The target is the CYTH domain-containing protein from Verrucomicrobiales, and the binder is a nanobody.

Target sequence: MPSSLPPLQLRFFCEEPFKGFARIEGIATIEETGVTFEYAMTGSVGTTPKGSVRKHLSFDDIASIELRKHWLSASRFRFRAKSLKAIDSYPTTDPSVFEIEVAQESRTDKPAFAQALRAAFERHLASSSASIMS

Starting design: QVQLQESGGGLVQPGGSLRLSCAASGRIASINLMSWFRQAPGKEREFVAVAWRGDGATFYADSVQGRFTVSRDDAKNTVYLQMNSLKPEDTAVYYCAINARLLSGKSDLYWGQGTQVTVSS

Folding the sequences together gives this model.
């Protein structure tokens, strides 16, 4: 069965900031200019549709993207920011890195998402280099 | 080490208000989040509210939304919980929890000892 999300989206969670006592769950969406994260706290039962937070991390603010795999736990995408300010309101433990864990529902979507993310980031880098040309 | 000092708990009538405080001390470099949890007798500890570093994003458990307000004073490394329109079901031990990076570079979640809130006639 295909995933419940388009190929440019991934369901994610973050539990490390709370050491598992609570967690954040959301959707990461690849866009031309960066990645949009929309998320809410698990266990913070929103009474309104506006309970989620939306953050957009521009590729201009990303120094590197790493996919870490682990045989005992969920794979993780690590977004290293060029500056601390770029992610100072994100749910991080390392102030320079925003890390998301791939949700079980998106395990089969992970390879396509990773490929699309790499392609989008590389296109951005190439476009930035071309813009310096006269 | 980090020490967390909660205060402001007590006995209050239904409909009343209390303000909890939790001050963090120690060799702290930064605090990513400051939060409140609570545990009623015979129940598991549950999330109440959080204030994240930066733009002041806050989240609340549904059971307290609109009645409780979390805020932080980063100059004092202190988080507050203003609790209004208190109900008997708010009776619990309230714990502050912070995720902090120490001057040593370590990051962890630190818990207070808890302060009792009792809402009763």
């Amino acid at each position: 069965m295909p995933s419940s999300l388009p190929p440019l989206q991934l369901r994610f969670f973050c539990e490390e900031p709370f050491k598992g006592f609570a967690r954040i769950e959301g959707i990461a969406t690849i866009e031309e200019t960066g990645v949009t994260f929309e998320y809410a706290m698990t266990g913070s039962v929103g009474t309104t549709p506006k309970g989620s937070v939306r953050k957009h991390l521009s590729f201009d603010d990303i120094a590197s993207i790493e996919l870490r795999k682990h045989w005992l736990s969920a794979s993780r995408f690590r977004f290293r920011a060029k500056s601390l300010k770029a992610i100072d309101s994100y749910p991080t433990t390392d102030p320079s890195v925003f890390e998301i864990e791939v949700a079980q529902e998106s395990r089969t979507d992970k390879p396509a998402f990773a490929q699309a993310l790499r392609a989008a980031f590389e296109r951005h880098l190439a476009s930035s280099s071309a813009s310096i040309m006269s | 080490q980090v020490q967390l000092q909660e205060s402001g708990g007590g006995l209050v009538q239904p409909g009343g208000s209390l303000r909890l405080s939790c001050a963090a001390s120690g060799r702290i470099a930064s605090i990513n989040l400051m939060s409140w949890f609570r545990q009623a007798p015979g129940k598991e500890r549950e999330f109440v509210a959080v204030a994240w570093r930066g733009d002041g994003a806050t989240f609340y458990a549904d059971s307290v939304q609109g009645r409780f307000t979390v805020s932080r004073d980063d100059a004092k490394n202190t988080v507050y919980l203003q609790m209004n329109s208190l109900k008997p079901e708010d009776t619990a031990v309230y714990y502050c929890a912070i995720n902090a990076r120490l001057l040593s570079g370590k990051s962890d979640l630190y818990w207070g000892q808890g302060t009792q809130v009792t809402v009763s006639s």

Nothing here was measured in a laboratory: the structures are computed, and each effect is called from how a structure prediction model scores the interface.

The first mutant carries p.Ser107Asn, in CDR3, counting residues sequentially along each chain as shown. Compared with the starting design, the modelled interface improves, and this mutant becomes the incumbent. Ser107 lies at the edge of the contact, only grazing the target's Lys19 and Thr93. Asn107 rests more firmly against Thr93, and the binder's Val50 gains a contact with the target's Met41. A plausible reason is size: asparagine is larger than serine but still polar, which suits a neighbourhood of lysine and threonine.

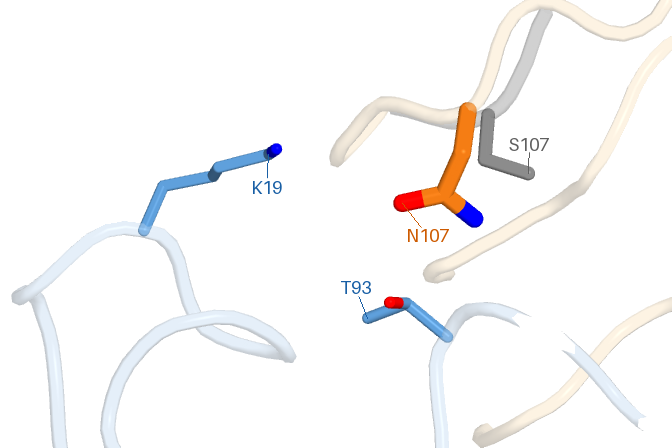
Close-up of p.Ser107Asn, with the old side chain in gray, the new one in orange and the target's Lys19 and Thr93 in blue. These views use one predicted model apiece and draw its polar contacts as dashes; the discussion ignores those that don't recur across predictions.

The next mutant has p.Phe59Met, in CDR2. Predicted affinity rises, and the replacement is carried forward in a new incumbent. Phe59 sits against the target's Tyr39, Ala40, Met41 and Val53, and Met59 touches the same four residues. Methionine is also nonpolar, so it suits this largely hydrophobic strand surface, but the local contacts do not show why it should be preferred. The differences lie nearby: the binder's Phe47 reaches the target's Phe18, Arg53 reaches Pro95 and Ala57 reaches Ser89, while Val50 gives up Met41.

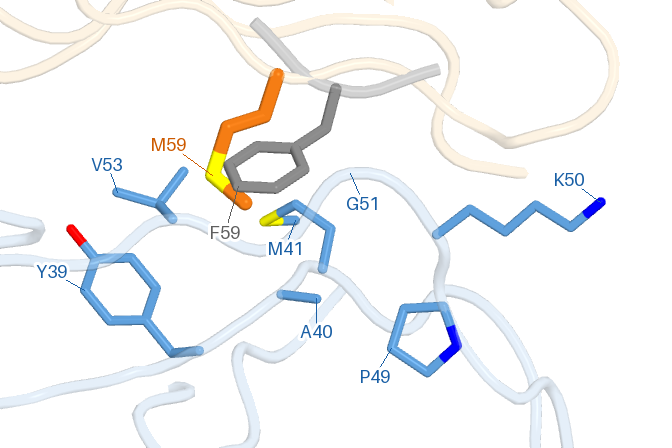
Close-up of p.Phe59Met with the target's Tyr39, Ala40, Met41, Pro49, Lys50, Gly51 and Val53.

In CDR1, p.Asn32Thr is tried on this incumbent. The mutant ranks far lower, and the incumbent stays. Asn32 lies against the target's Thr92 and Thr93, and its side chain hydrogen-bonds to the backbone of Thr93. With Thr32 the model no longer places the binder with confidence, so there are no new contacts to compare. Threonine is still polar and able to hydrogen-bond, so a simple loss of polarity does not explain so large a fall; the cause stays open.

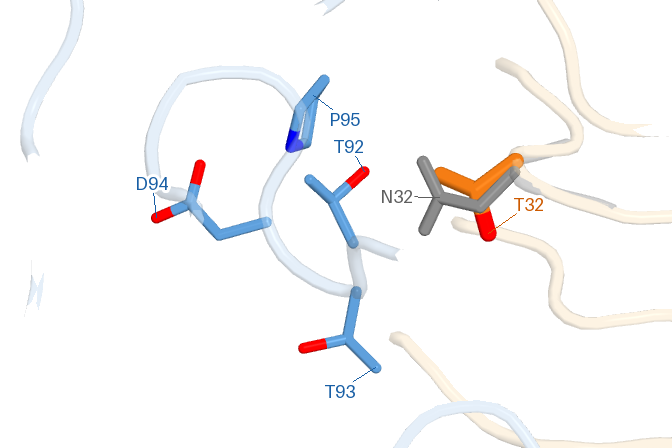
Close-up of p.Asn32Thr, laid onto the earlier design's pose, with the target's Thr92, Thr93, Asp94 and Pro95.

The following mutant bears p.Trp52His, in CDR2. The modelled interface deteriorates badly, and the incumbent is kept. Trp52 covers the target's Pro17, Phe18, Ile24 and Pro91. His52 instead hydrogen-bonds to Tyr39, and the whole pose shifts. The binder's Arg53 gains a salt bridge with the target's Asp88, Leu33 exchanges Pro17 for Pro91, and Ala57 meets Val53, but Asn32 loses its hold on Thr93. The likely reason is that histidine, smaller and more polar than tryptophan, is a poor cover for a hydrophobic patch.

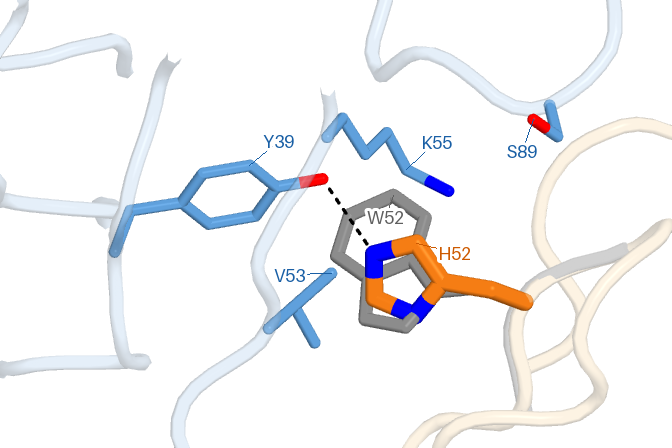
Close-up of p.Trp52His, the old binder laid onto the new pose, with the target's Tyr39, Val53, Lys55 and Ser89.

With p.Asn107Phe, CDR3 is altered at the position first changed from serine. The modelled interaction becomes much weaker, leaving the incumbent in place. In the incumbent, Asn107 makes only light contact with the target's Lys19 and Thr93. Phe107 yields no binding pose the model trusts. Phenylalanine brings a bulky nonpolar ring to a spot bordered by a charged and a polar residue, which may be why it is poorly tolerated.

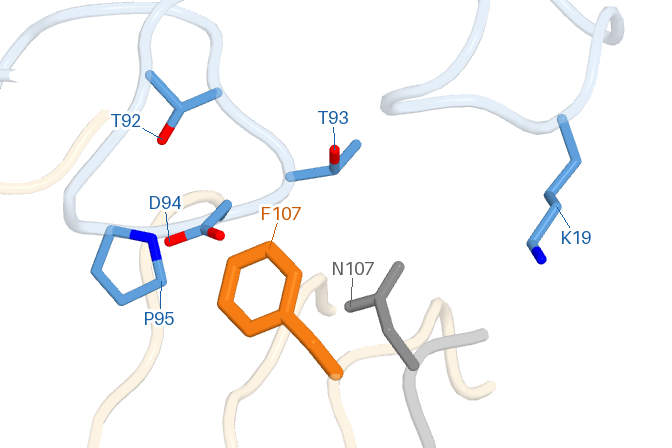
Close-up of p.Asn107Phe with the target's Lys19, Thr92, Thr93, Asp94 and Pro95.

Another mutant carries p.Ser35Thr, in CDR1. Predicted affinity falls sharply, and the incumbent is unchanged. Ser35 has just a slight contact with the target's Phe18, and with Thr35 the predicted placement becomes unreliable. The two side chains share a hydroxyl group and differ by one methyl, so the added bulk is the natural suspect, although the contacts cannot confirm it.

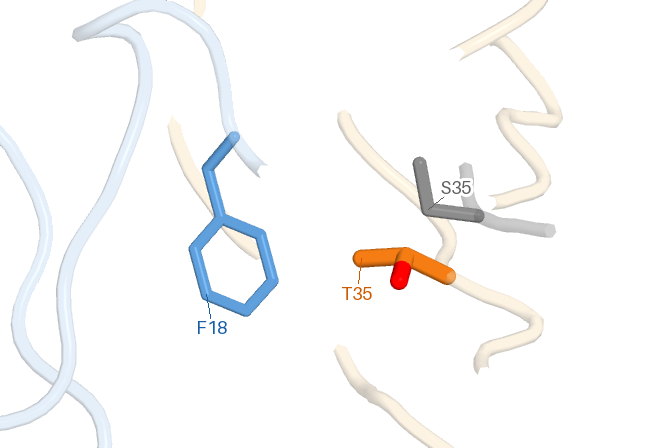
Close-up of p.Ser35Thr with the target's Phe18.

Two replacements come together in p.Met59Trp/p.Asn107Tyr, one in CDR2 and one in CDR3. This mutant ranks far below the incumbent, which remains. Trp59 keeps the target's Tyr39, Met41 and Val53 and exchanges Ala40 for Ile24. Tyr107 touches Pro17, Lys19 and Thr93, and its side chain hydrogen-bonds to the backbone of Pro17. Yet the pose shifts: the binder's Leu33 leaves Pro17, Asn32 moves its hydrogen bond from the backbone of Thr93 to that of Thr92, and Trp52 gains Tyr90. The binder's Asp55 also ends up close to the target's Asp88, and this pairing of like charges may add to the cost. Which replacement does the harm cannot be told.

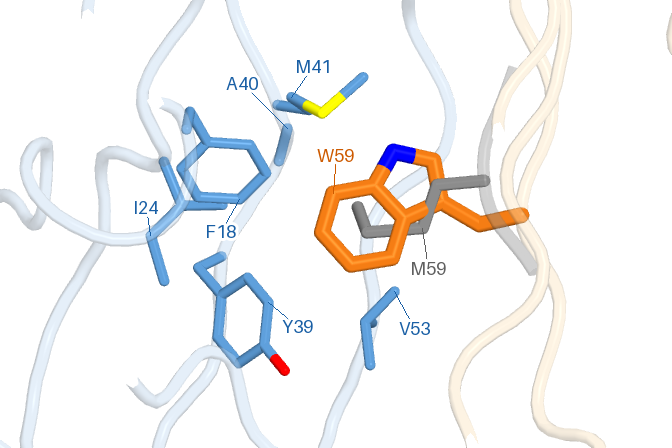
Close-up of p.Met59Trp with the target's Phe18, Ile24, Tyr39, Ala40, Met41 and Val53.

The pair p.Ser35Trp/p.Gly54Ser alters CDR1 and CDR2. The modelled interface deteriorates greatly, and the incumbent holds its place. Ser35 lightly meets the target's Phe18, and Gly54 lightly meets Asp88; the mutant has no dependable pose in which to trace either new side chain. Tryptophan is vastly larger than serine, so crowding at position 35 is a reasonable guess, but the share due to Ser54 is unknown.

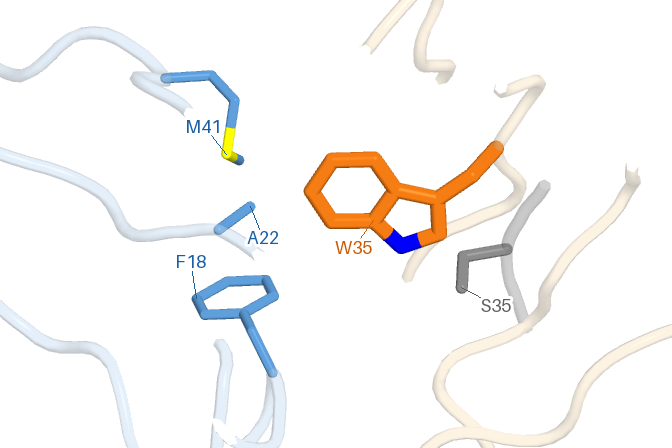
Close-up of p.Ser35Trp with the target's Phe18, Ala22 and Met41.

Next comes p.Asn32Leu/p.Leu109Asn, in CDR1 and CDR3. Its modelled interaction is far weaker than the incumbent's, so it is set aside. Leu32 gives up Thr92 and Thr93, including the hydrogen bond to the backbone of Thr93, and settles on the target's Phe18, Ser89, Tyr90 and Pro91. Asn109 replaces Leu109's contacts with Phe18 and Lys19 by one with Phe21 and a side-chain hydrogen bond to the backbone of Phe18. The pose shifts, and the binder's Phe37 loses Phe18 and Ala22. The pair puts a nonpolar side chain where a polar one had bonded and a polar one where a nonpolar one had sat, a likely mismatch, though the two effects are not separated.

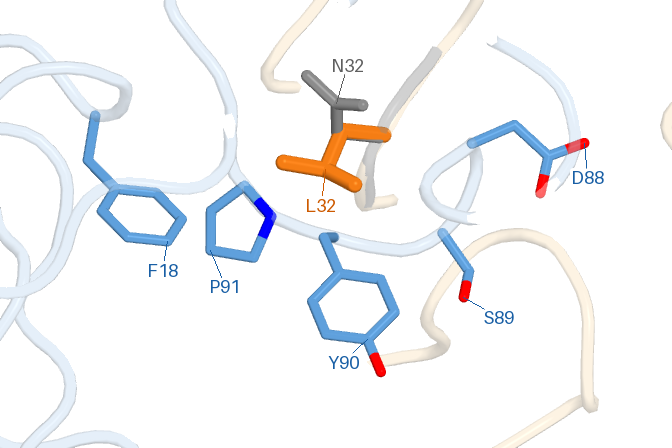
Close-up of p.Asn32Leu, the old binder laid onto the new pose, with the target's Phe18, Asp88, Ser89, Tyr90 and Pro91.

A single replacement in CDR3, p.Leu109Phe, follows. Predicted affinity drops a long way, and the incumbent persists. Leu109 lies against the target's Phe18 and the side chain of Lys19. Phe109 remains nonpolar, yet the model cannot settle on a pose. Since hydrophobic character is preserved, the larger aromatic ring may simply not fit where leucine does.

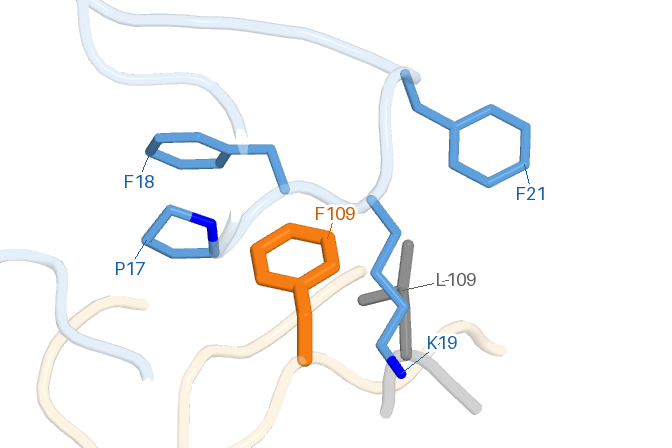
Close-up of p.Leu109Phe with the target's Pro17, Phe18, Lys19 and Phe21.

The mutant p.Trp52Phe/p.Asn107Tyr joins a CDR2 replacement to one in CDR3. It ranks much lower than the incumbent, which is retained. Trp52 spans the target's Pro17, Phe18, Ile24 and Pro91, while Asn107 grazes Lys19 and Thr93. No reliable pose shows what Phe52 or Tyr107 would touch. Phenylalanine is aromatic but smaller than tryptophan, so lost coverage may contribute; the pairing does not isolate it.

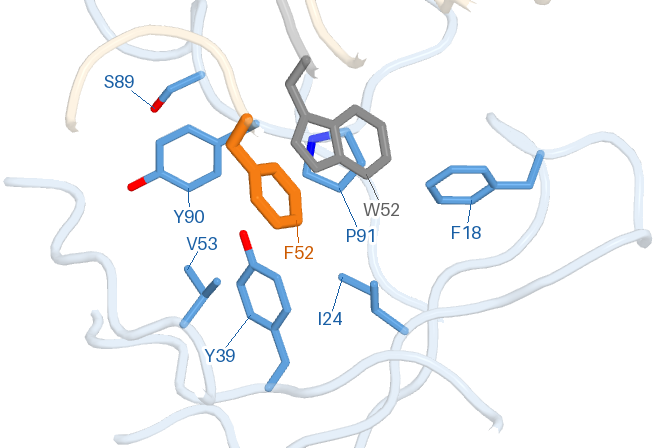
Close-up of p.Trp52Phe with the target's Phe18, Ile24, Tyr39, Val53, Ser89, Tyr90 and Pro91.

Also in CDR3, p.Asp108Gln replaces an acidic residue with a neutral one. The modelled interface becomes far poorer, and the incumbent stands. Asp108 is only in light contact with the target's Lys19, and Gln108 leaves the binder without a confident placement. Losing a negative charge beside a positive one is a possible reason, though so slight a contact hardly accounts for the size of the fall.

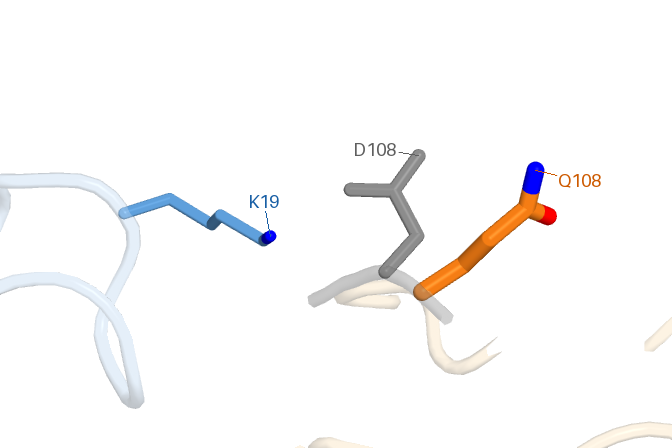
Close-up of p.Asp108Gln, laid onto the earlier design's pose, with the target's Lys19.

Two CDR3 positions change in p.Arg101Asn/p.Leu109Trp. The modelled interaction weakens severely, and the incumbent is not displaced. The side chain of Arg101 hydrogen-bonds to the backbone of the target's Thr93, and Leu109 covers Phe18 and Lys19. Neither new residue can be followed in a trustworthy pose. Asparagine is shorter than arginine and uncharged, and tryptophan is much bulkier than leucine; either change could be costly, and this mutant cannot say which matters more.

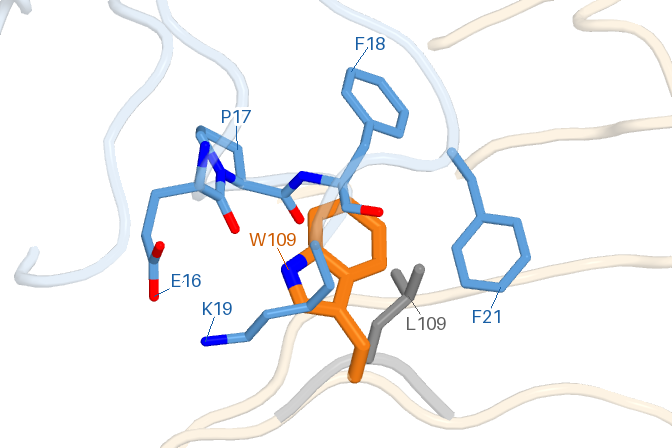
Close-up of p.Leu109Trp, laid onto the earlier design's pose, with the target's Glu16, Pro17, Phe18, Lys19 and Phe21.

At CDR2, p.Arg53His is introduced. Predicted affinity falls steeply, and the incumbent remains as it was. The Arg53 side chain hydrogen-bonds to the backbone of the target's Ile87 and Pro95 and lies along Asp88 and Pro95. His53 keeps Asp88 and adds Ser89, but both hydrogen bonds go. The pose shifts, and although the binder's Asp108 gains a salt bridge with Lys19, Asn32 loses Thr93 and Leu33 loses Pro17. Histidine is shorter than arginine, which probably limits its reach to both backbone sites.

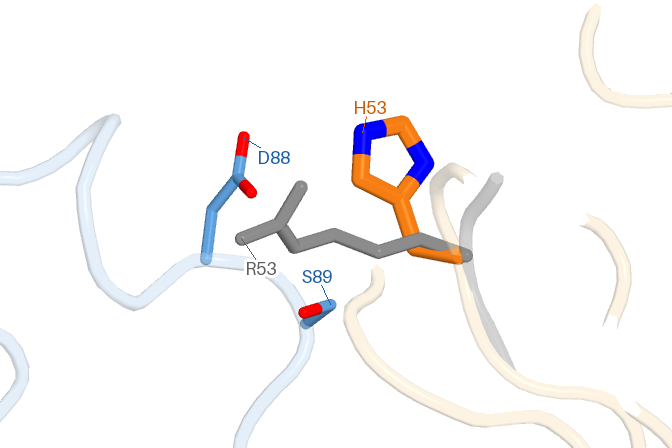
Close-up of p.Arg53His, the old binder laid onto the new pose, with the target's Asp88 and Ser89.

The small CDR2 replacement p.Val50Ile is tested next. The mutant ranks far lower, and the incumbent is untouched. Val50 sits on the target's Phe18; with Ile50 the prediction offers no firm pose. Isoleucine is equally hydrophobic in kind and only one carbon larger, so tight space around this position is a tentative explanation.

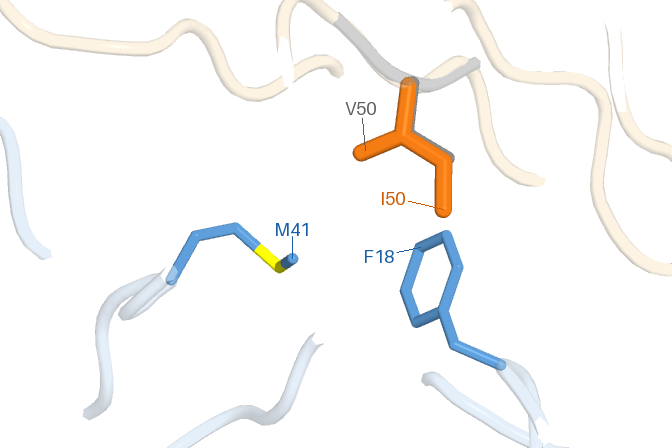
Close-up of p.Val50Ile, laid onto the earlier design's pose, with the target's Phe18 and Met41.

Position 52 in CDR2 receives leucine in p.Trp52Leu. The modelled interface deteriorates plainly, and the incumbent is kept. Leu52 loses Trp52's cover over the target's Pro17, Phe18, Ile24 and Pro91, and makes only light contact with Tyr39 and Ser89. Around it, the binder's Asn32 moves its side-chain hydrogen bond from the backbone of Thr93 to that of Tyr90, Leu33 gains Pro91, Arg101 gains Pro95 and Phe47 loses Phe18. Leucine is nonpolar but much smaller than tryptophan, so the shortfall is probably one of covered surface.

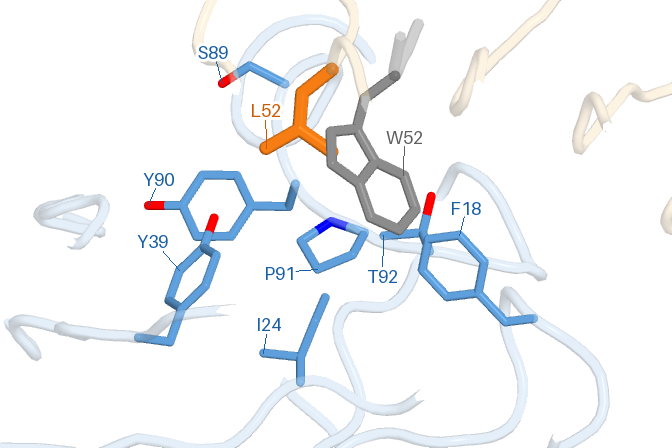
Close-up of p.Trp52Leu with the target's Phe18, Ile24, Tyr39, Ser89, Tyr90, Pro91 and Thr92.

Another CDR2 mutant, p.Arg53Lys, keeps the positive charge of the side chain it replaces. Even so, the modelled interaction gets very much weaker, and the incumbent is retained. Arg53 serves the backbone of the target's Ile87 and Pro95 while lying beside Asp88. Lys53 gives no confident pose to compare. Charge alone evidently does not satisfy the model here; arginine's larger hydrogen-bonding group may be what lysine lacks.

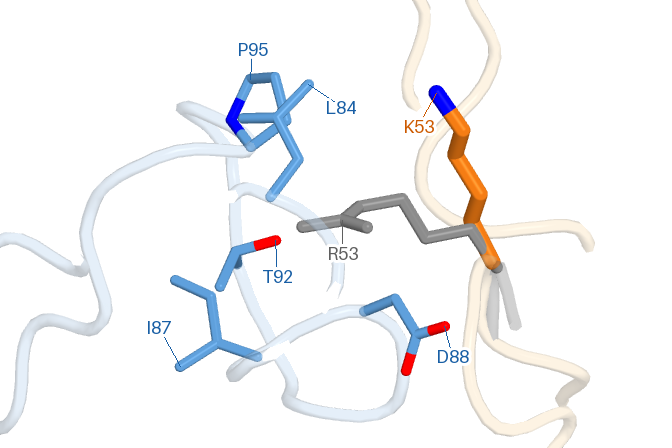
Close-up of p.Arg53Lys, laid onto the earlier design's pose, with the target's Leu84, Ile87, Asp88, Thr92 and Pro95.

The mutant p.Asn32Thr/p.Asp55Pro unites a CDR1 replacement with one in CDR2. The modelled interface improves, and this mutant becomes the incumbent. The Thr32 side chain hydrogen-bonds to the backbone of the target's Thr92, and the residue touches Thr92, Thr93 and Pro95. Asp55 had no steady partner, and Pro55 merely brushes Asp88. The binder's Trp52 gains Tyr90, and Arg53 forms a backbone-to-backbone hydrogen bond with Asp88, while Arg101 loses its bond to Thr93. In this same background p.Asn32Thr alone ranks far lower, so the gain depends on Pro55 being present; whether proline would suffice by itself is untested. Removing a negative charge near Asp88 may help.

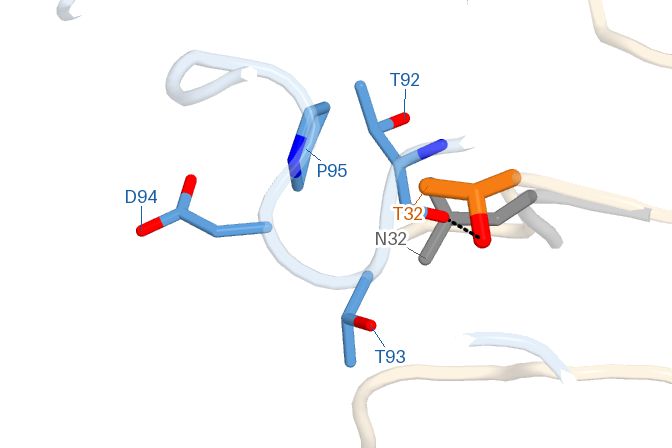
Close-up of p.Asn32Thr with the target's Thr92, Thr93, Asp94 and Pro95.

This last mutant is the best design overall, ranking far above the starting design, with a confidently predicted interface. It carries p.Asn32Thr/p.Asp55Pro/p.Phe59Met/p.Ser107Asn.

Final design: QVQLQESGGGLVQPGGSLRLSCAASGRIASITLMSWFRQAPGKEREFVAVAWRGPGATMYADSVQGRFTVSRDDAKNTVYLQMNSLKPEDTAVYYCAINARLLSGKNDLYWGQGTQVTVSS

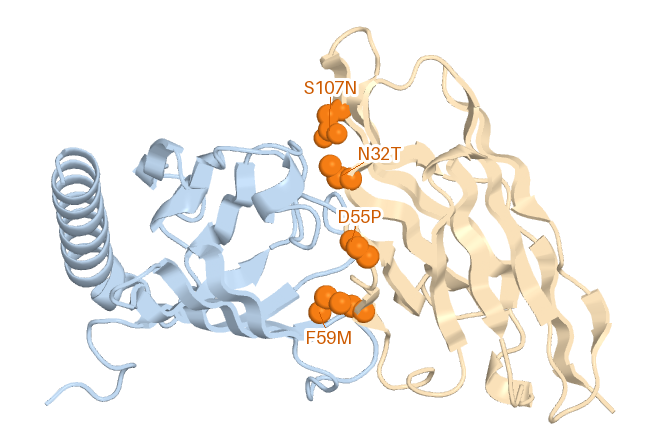
The whole final complex, with the target in pale blue, the binder in pale orange and the side chains that differ from the start as orange spheres.

What the predictions favor for this target is, first, a hydrophobic centre built around its Pro17, Phe18, Phe21 and Ile24. Position 52 of the binder needs the broad aromatic surface of tryptophan: histidine and leucine each lose ground alone, and phenylalanine fails in company with Tyr107. Position 109 favors leucine over phenylalanine; asparagine and tryptophan also fail there, but only alongside other replacements. Position 50 favors valine over the slightly larger isoleucine. Leu33, Phe37, Phe47 and Trp111 complete this surface but were never varied, so their importance is inferred from contacts alone.

Against the strand residues Tyr39, Ala40, Met41 and Val53, position 59 calls for a nonpolar side chain, with methionine preferred to phenylalanine. Tryptophan there is tested only together with Tyr107.

The rim asks for polar groups that fit closely. Arginine at position 53 reaches backbone sites and lies beside Asp88, and neither histidine nor lysine replaces it. Position 32 favors a small polar residue facing Thr92 and Thr93, but threonine succeeds only with Pro55. Position 107 favors asparagine near Lys19 and Thr93; phenylalanine fails alone and tyrosine fails in both pairs. Aspartate at 108 is preferred to glutamine, for reasons the contacts leave unclear. The role of Arg101 is uncertain, since it was varied only together with Leu109.

Best avoided are extra bulk at position 35, where serine outranks threonine and a pair containing tryptophan also fails, large aromatic rings at 107, and shrinking the side chain at 52. Negative charge close to the target's Asp88 is also a plausible risk, though no single replacement proves it. Additional contacts are no guarantee either: several mutants gain some and still rank lower once the pose has shifted.